The target, a YolD-like family protein from the Bacillus cereus group: MIQEQNKIKKPLLDQQQLEEIGRILNQSLCREEIHISYYRQGYIHHEMVTVIKIDQYTREVITTDAFRNRSIFTIGEIVDCCLEK

The starting design, a 78-residue minibinder: SVAEVRRFYEFQFREVLKVKGKDRELFIRLLNDLFNSAKSELVSIYNRTKDKREKREAKALYKYYMMIRYRLLKEAEQ

This is the structural model for those sequences.
């Protein structure tokens, strides 16, 4: 299989960035769709999702999208969240 | 069709870009309204069509506009 190309290191977030991500996830819970950027396998990925559950014990964020797909993110892989506002 | 959406929204995004740098709040509102309009049309096409290729195209174009919106919002916020 072709090897990885142009992989990046996981972005380092300071405490203010981490707190803001947490705030947006909680504010959007079961409400408006948000943009999530997440680091996985050497790349930053992006999705528009609705957060339906935040599990602090497993550190997972459970979401759905406009196509009715469910996606699960670990809190640690999320590098940015944007509200539509 | 997806091709019709692409042509229409490509023009509309160019028109919204003319406001960038002139009125930040208006630009952000127009950008979000345009994206939401495009999203609604593309999700509708995705749900209606029986053609698997058209489903993939609708989803791909939606993701393209999602990324354009994200980049532009980040630029406008700083």
């Amino acid at each position: 299989m072709i090897q990885e190309q142009n992989k990046i290191k996981k972005p380092l977030l300071d405490q203010q960035q981490l707190e803001e991500i947490g705030r947006i996830l909680n504010q959007s819970l079961c409400r408006e769709e948000i943009h999530i950027s997440y680091y996985r396998q050497g790349y930053i990925h992006h999705e528009m999702v609705t957060v339906i559950k935040i599990d602090q014990y497993t550190r997972e964020v459970i979401t759905t999208d406009a196509f009715r797909n469910r996606s699960i993110f670990t809190i640690g892989e999320i590098v940015d969240c944007c509200l539509e506002k | 069709s997806v091709a019709e959406v692409r042509r229409f929204y490509e023009f509309q995004f160019r028109e919204v870009l003319k406001v960038k740098g002139k009125d930040r709040e208006l630009f952000i509102r127009l950008l979000n309204d345009l994206f939401n309009s495009a999203k609604s049309e593309l999700v509708s096409i995705y749900n209606r069509t029986k053609d698997k290729r058209e489903k993939r195209e609708a989803k791909a174009l939606y993701k393209y506009y999602m990324m354009i919106r994200y980049r532009l919002l980040k630029e406008a916020e700083q």

The site lay across the target's strands and neighboring loops. There the target offered hydrophobic Met48 and Phe67, the rings of His35 and His46, and the acids Glu33, Glu47, Asp65, Asp80 and Glu84. The binder faced them with helices 2 and 3. All the structures and binding effects here were computed, and none was tested experimentally.

## Mutant 1

Compared with the starting design, our first baseline, the binder carrying N36H, M66T and L73R showed a gain in predicted affinity. Its His36 kept a hydrogen bond to target Glu84, Arg73 reached that residue's backbone, and Arg69 formed a salt bridge with it. The smaller Thr66 let go of target His35. No single mutation could take the credit, and all three went forward.

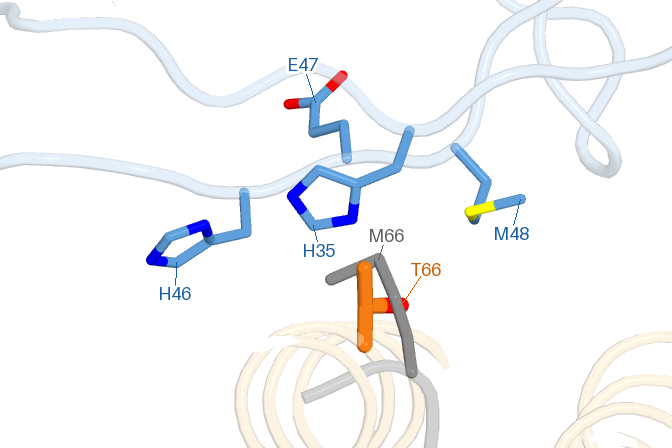
M66T beside target His35, His46, Glu47 and Met48, with the old side chain gray, the new one orange and target residues blue. These views use one predicted model apiece and draw its polar contacts as dashes; some don't hold up in repeat predictions, and the text doesn't count them.

## Mutant 2

There was reason to expect that F35Y with R73L made binding stronger. Restoring leucine gave up the backbone bond to target Glu84, while Tyr35 stayed against target Met48. Elsewhere, binder Tyr62 gained a hydrogen bond to the Met48 backbone and Val43 met target Ala66, perhaps reflecting better seating. This became the baseline.

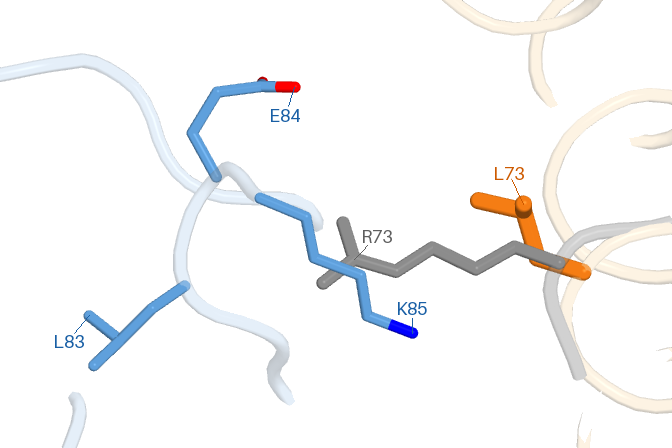
R73L near target Leu83, Glu84 and Lys85.

## Mutant 3

The calculation for Y35E with Y46V gave much weaker binding. The binder's two tyrosines had rested on target Met48 and Phe67, and the mutant could not be placed reliably. A charge and a short branch were probably poor substitutes for rings on those hydrophobic surfaces.

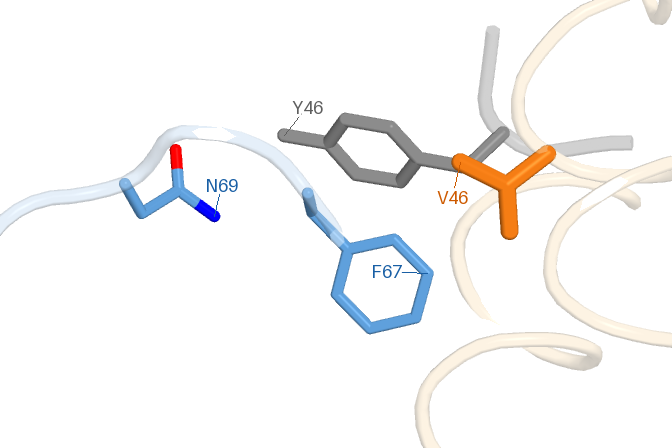
Y46V near target Phe67 and Asn69.

## Mutant 4

Against the baseline, the binder carrying E25R and M67A showed essentially no change in predicted affinity. Position 25 made no lasting contact either way, and alanine still touched target His46, so methionine's length seemed dispensable. Neither mutation was kept.

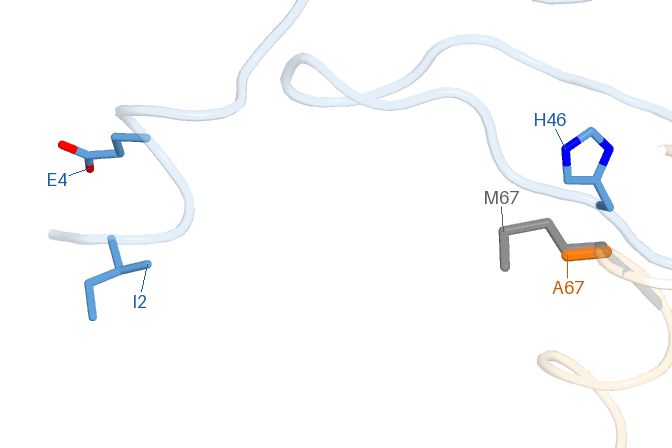
M67A with target Ile2, Glu4 and His46.

## Mutant 5

Y46R, R71Q and K74Q together were expected to make binding much weaker. Binder Arg46 still met target Phe67, even bonding to its backbone, but sat near the target's positive Arg68. Gln74 lost the salt bridge to target Asp80, while position 71 stayed unengaged. Repulsion and the missing charge pair could both have mattered.

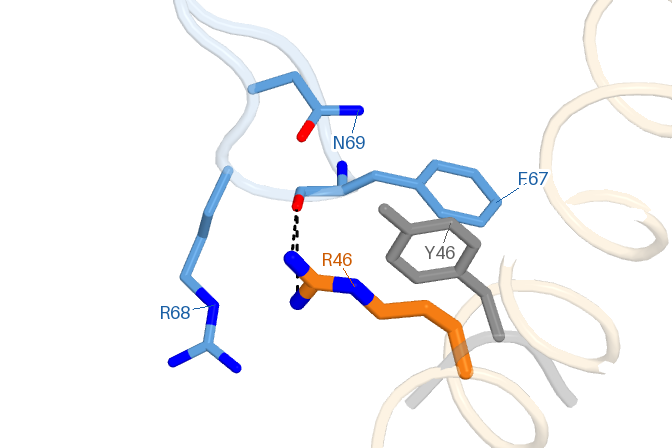
Y46R beside target Phe67, Arg68 and Asn69.

## Mutant 6

For K20I with Y35F, computed binding was about unaltered, and the baseline stood. Binder position 20, in a loop, had no steady partner, and phenylalanine covered target Met48 as tyrosine had. The hydroxyl at 35 therefore looked optional.

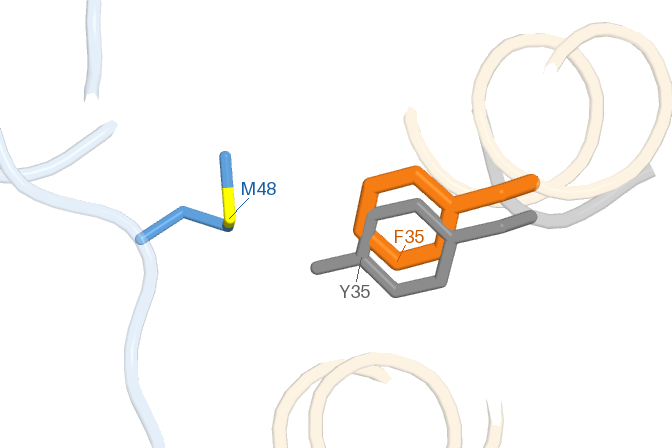
Y35F beside target Met48.

## Mutant 7

Relative to the baseline, the binder carrying K59P and R69I showed a large loss of predicted affinity. Its Lys59 and Arg69 had formed salt bridges with target Asp65 and Glu84, and proline may also have disrupted helix 3. No dependable bound arrangement emerged to check either idea.

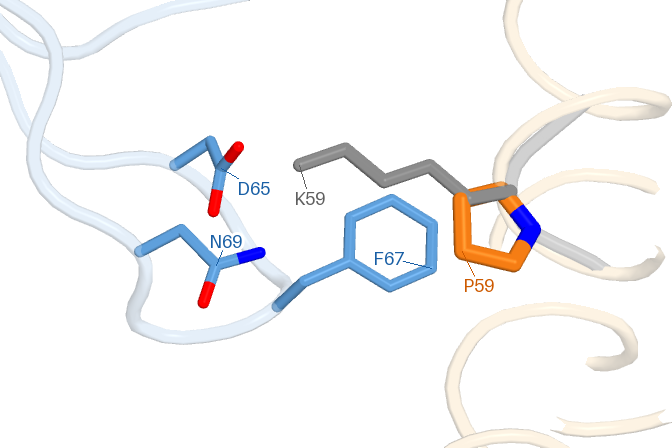
K59P laid onto the earlier design's pose, near target Asp65, Phe67 and Asn69.

## Mutant 8

There was reason to expect that K59N, Y62L and R71L left binding neither stronger nor weaker. The binder lost its salt bridge to target Asp65 and its backbone bond to target Met48. Perhaps in compensation, Asn59 and Leu62 both touched target Phe67, and Tyr46 bonded to target Asn69. Binder position 71 remained unengaged, and the baseline stayed.

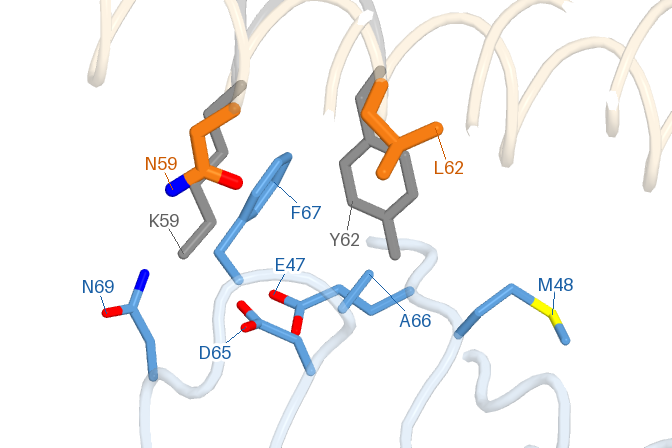
Y62L and K59N among target Glu47, Met48, Asp65, Phe67 and Asn69.

## Mutant 9

Computed binding for Y35F, K63R and Y70K was far weaker, with no trustworthy placement. Binder Lys63 had paired with target Glu47, while Tyr70 had lain against target His35 and His46 and hydrogen-bonded to Asp80. Since Y35F had been tolerated earlier, suspicion fell on the other two mutations.

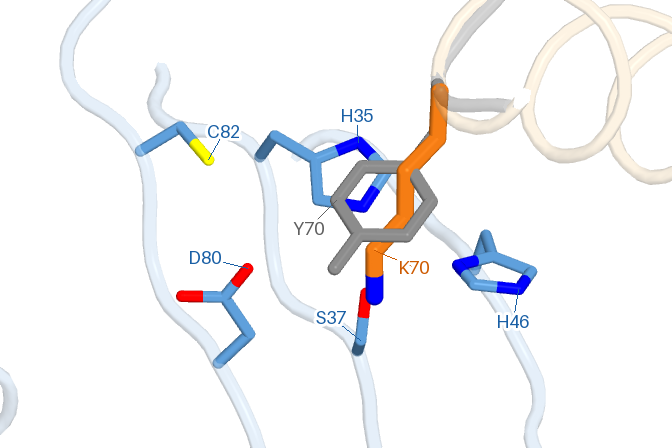
Y70K laid onto the earlier design's pose, near target His35, His46 and Asp80.

## Mutant 10

Compared with the baseline, the binder carrying M67V and E77R showed a loss of predicted affinity. Val67 still met target His46, and Arg77 only grazed target Lys85, but contacts with target Met48 and Ala66 slipped. Alanine had been tolerated at 67, so valine's poorer fit in a helix was one possible cause.

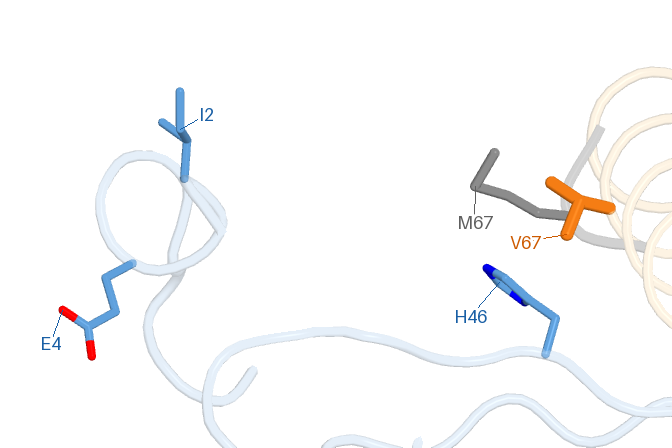
M67V with target Ile2, Glu4 and His46.

## Mutant 11

K63Y with E77H was expected to weaken binding greatly. Binder Tyr63 stayed against target Glu47 but could not replace lysine's salt bridge, and His77 found no steady partner. The lost charge pair seemed the likelier explanation.

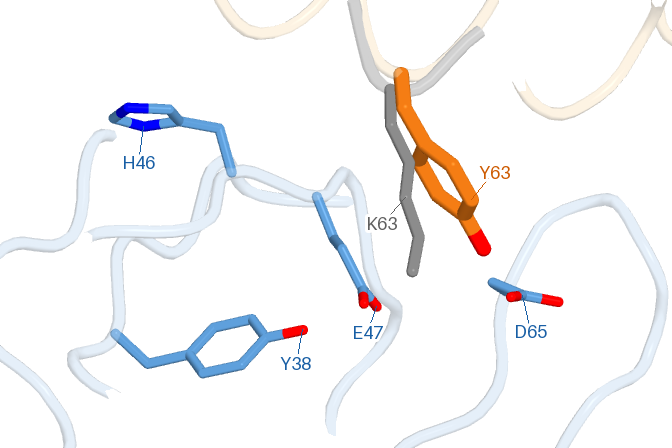
K63Y among target Tyr38, His46, Glu47 and Asp65.

## Mutant 12

The calculation for K59I with Y70F gave much weaker binding and left the binder's position uncertain. Gone were the charge that paired with target Asp65 and the hydroxyl that bonded to target Asp80. Mutant 8 had managed without Lys59, which pointed toward the hydroxyl, though isoleucine might have carried its own cost.

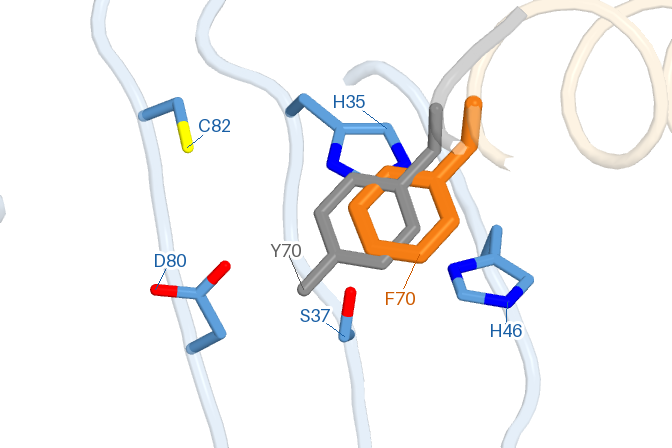
Y70F near target His35, Ser37, His46 and Asp80.

## Mutant 13

Against the baseline, the binder carrying Y62M and T66L showed a large drop in modeled affinity. Met62 kept touching target Phe67 but lost the bond to the target's Met48 backbone. Leu66 reached further, to target His35 and Met48, while binder Tyr35 and Val43 lost contacts. Added bulk may have unsettled the neighboring fit.

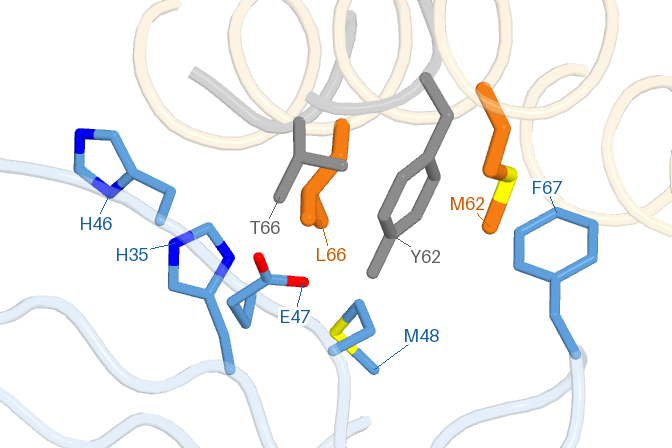
T66L and Y62M with target His35, His46, Glu47, Met48 and Phe67.

## Mutant 14

There was reason to expect that L42F, K59Y and T66F made binding much weaker. Binder position 42 still only brushed target Phe67, and Tyr59 traded a salt bridge for contact with that ring. Phe66 spread onto target His35 and Met48, while binder Tyr35 and Tyr62 lost their hold on Met48. Again, bulk at 66 was a plausible culprit.

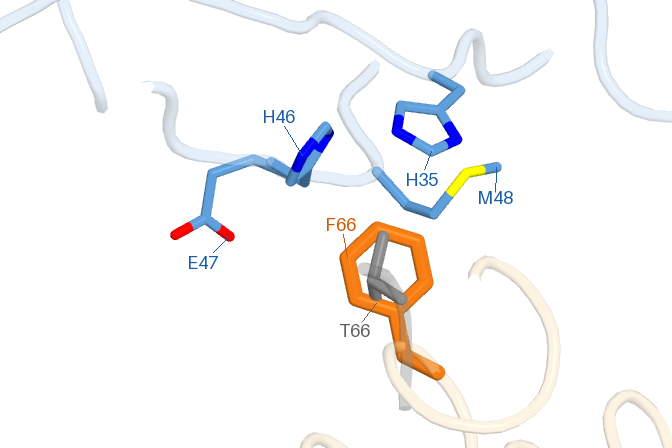
T66F beside target His35, His46, Glu47 and Met48.

## Mutant 15

For H36F with K59Y, computed binding was tighter. Binder Phe36 exchanged a hydrogen bond to target Glu84 for contact with Met48. Tyr59 gave up the salt bridge to target Asp65, but lay against target Phe67 and hydrogen-bonded to Glu47. Covering more hydrophobic surface probably helped, and both mutations entered the baseline.

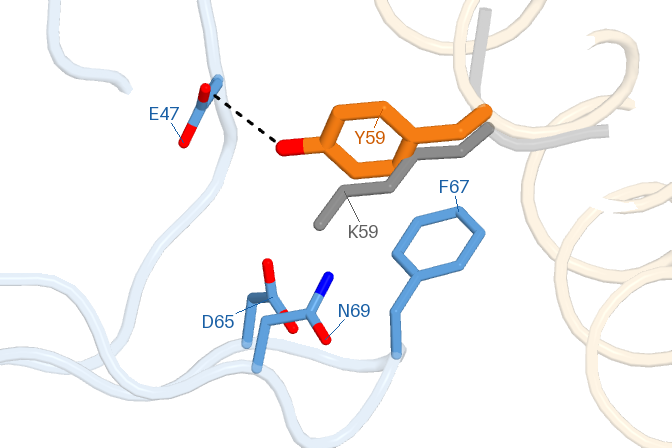
K59Y among target Glu47, Asp65, Phe67 and Asn69.

## Mutant 16

Relative to this new baseline, the binder carrying Y62R and R69K showed a large loss of predicted affinity and no reliable placement. Its Tyr62 had engaged target Phe67 and the Met48 backbone, and Arg69 had paired with target Glu84. A charge beside that hydrophobic patch, or lysine's shorter reach, could have been responsible.

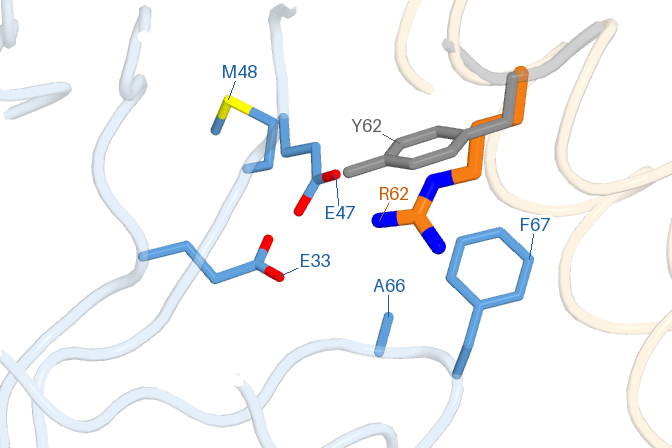
Y62R laid onto the earlier design's pose, near target Glu47, Met48 and Phe67.

## Mutant 17

K39I with K74Y was expected to make binding far weaker. The binder's two lysines had formed salt bridges with target Glu33 and Asp80. Removing both presumably spoiled the charge match, although the modeled complex was too uncertain to show new contacts.

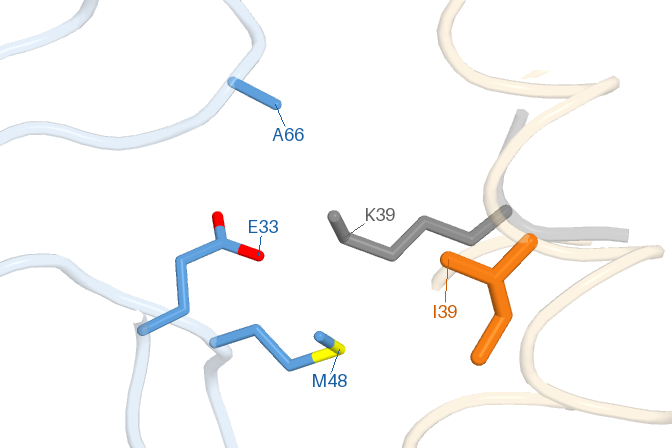
K39I near target Glu33, Met48 and Ala66.

## Mutant 18

The calculation for V43I, Y64W and Y70K gave much weaker binding, without a convincing bound structure. Binder Val43 had touched target Ala66 and Phe67, whereas Tyr64 had no steady partner. As in mutant 9, losing the ring and hydroxyl of binder Tyr70 was a reasonable but unisolated explanation.

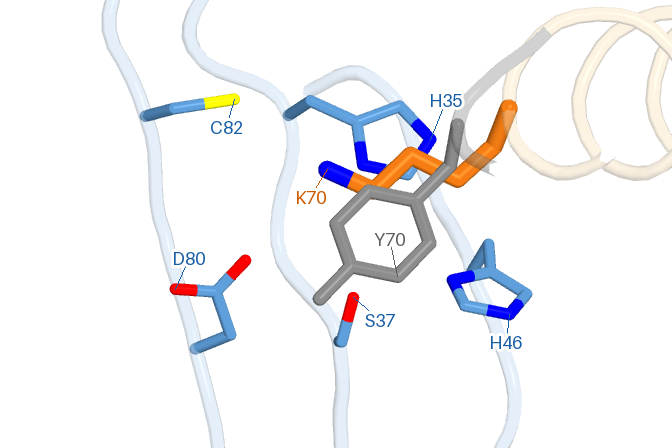
Y70K near target His35, His46 and Asp80.

## Mutant 19

Compared with the baseline, the binder carrying V43L, Y46W and Y70S showed a large loss of predicted affinity. Its Leu43 and Trp46 kept their partners, while Ser70 bonded to target His35 but no longer reached Asp80. The binder shifted, and its Tyr35 and Lys39 left target Met48, perhaps because serine was too small an anchor.

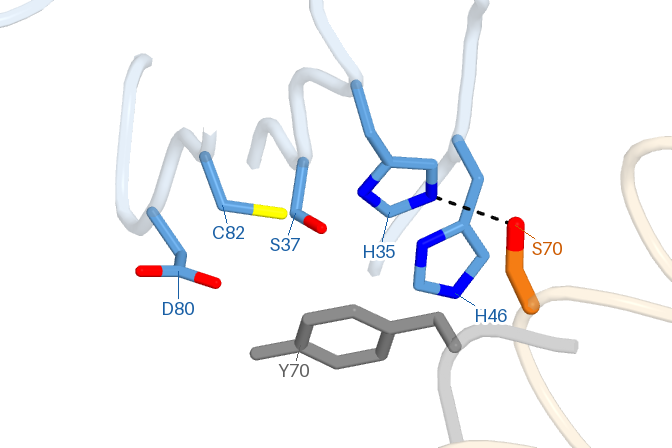
Y70S near target His35, Ser37, His46 and Asp80.

## The design and its interface

The best design overall was mutant 15: SVAEVRRFYEFQFREVLKVKGKDRELFIRLLNDLYFSAKSELVSIYNRTKDKREKREAYALYKYYTMIRYRLLKEAEQ

It differed from the start by F35Y, N36F, K59Y and M66T, and was predicted to bind far better, with a confidently modeled interface.

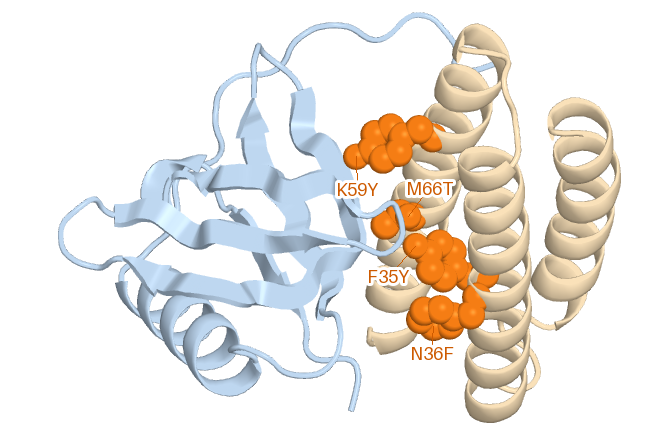
The final complex, with the target pale blue, the binder pale orange and side chains that differ from the start as orange spheres.

So what did this target want? The predictions favored hydrophobic cover for its Met48 and Phe67, supplied by binder rings at 35, 36, 46, 59 and 62 and valine at 43. Either phenylalanine or tyrosine served at 35, and leucine was tolerated at 62 in one combination. Near the target's histidines, they favored a compact threonine at binder position 66, methionine or alanine at 67, and tyrosine at 70, its hydroxyl reaching target Asp80. Around these, binder Lys39, Lys63, Arg69 and Lys74 matched target Glu33, Glu47, Glu84 and Asp80, respectively.

The predictions went against mutants that removed those positive charges, replaced Tyr70, enlarged Thr66, put proline in helix 3, or placed charges at 35, 46 or 62. Because the mutations always came in groups, each of these preferences remained an inference.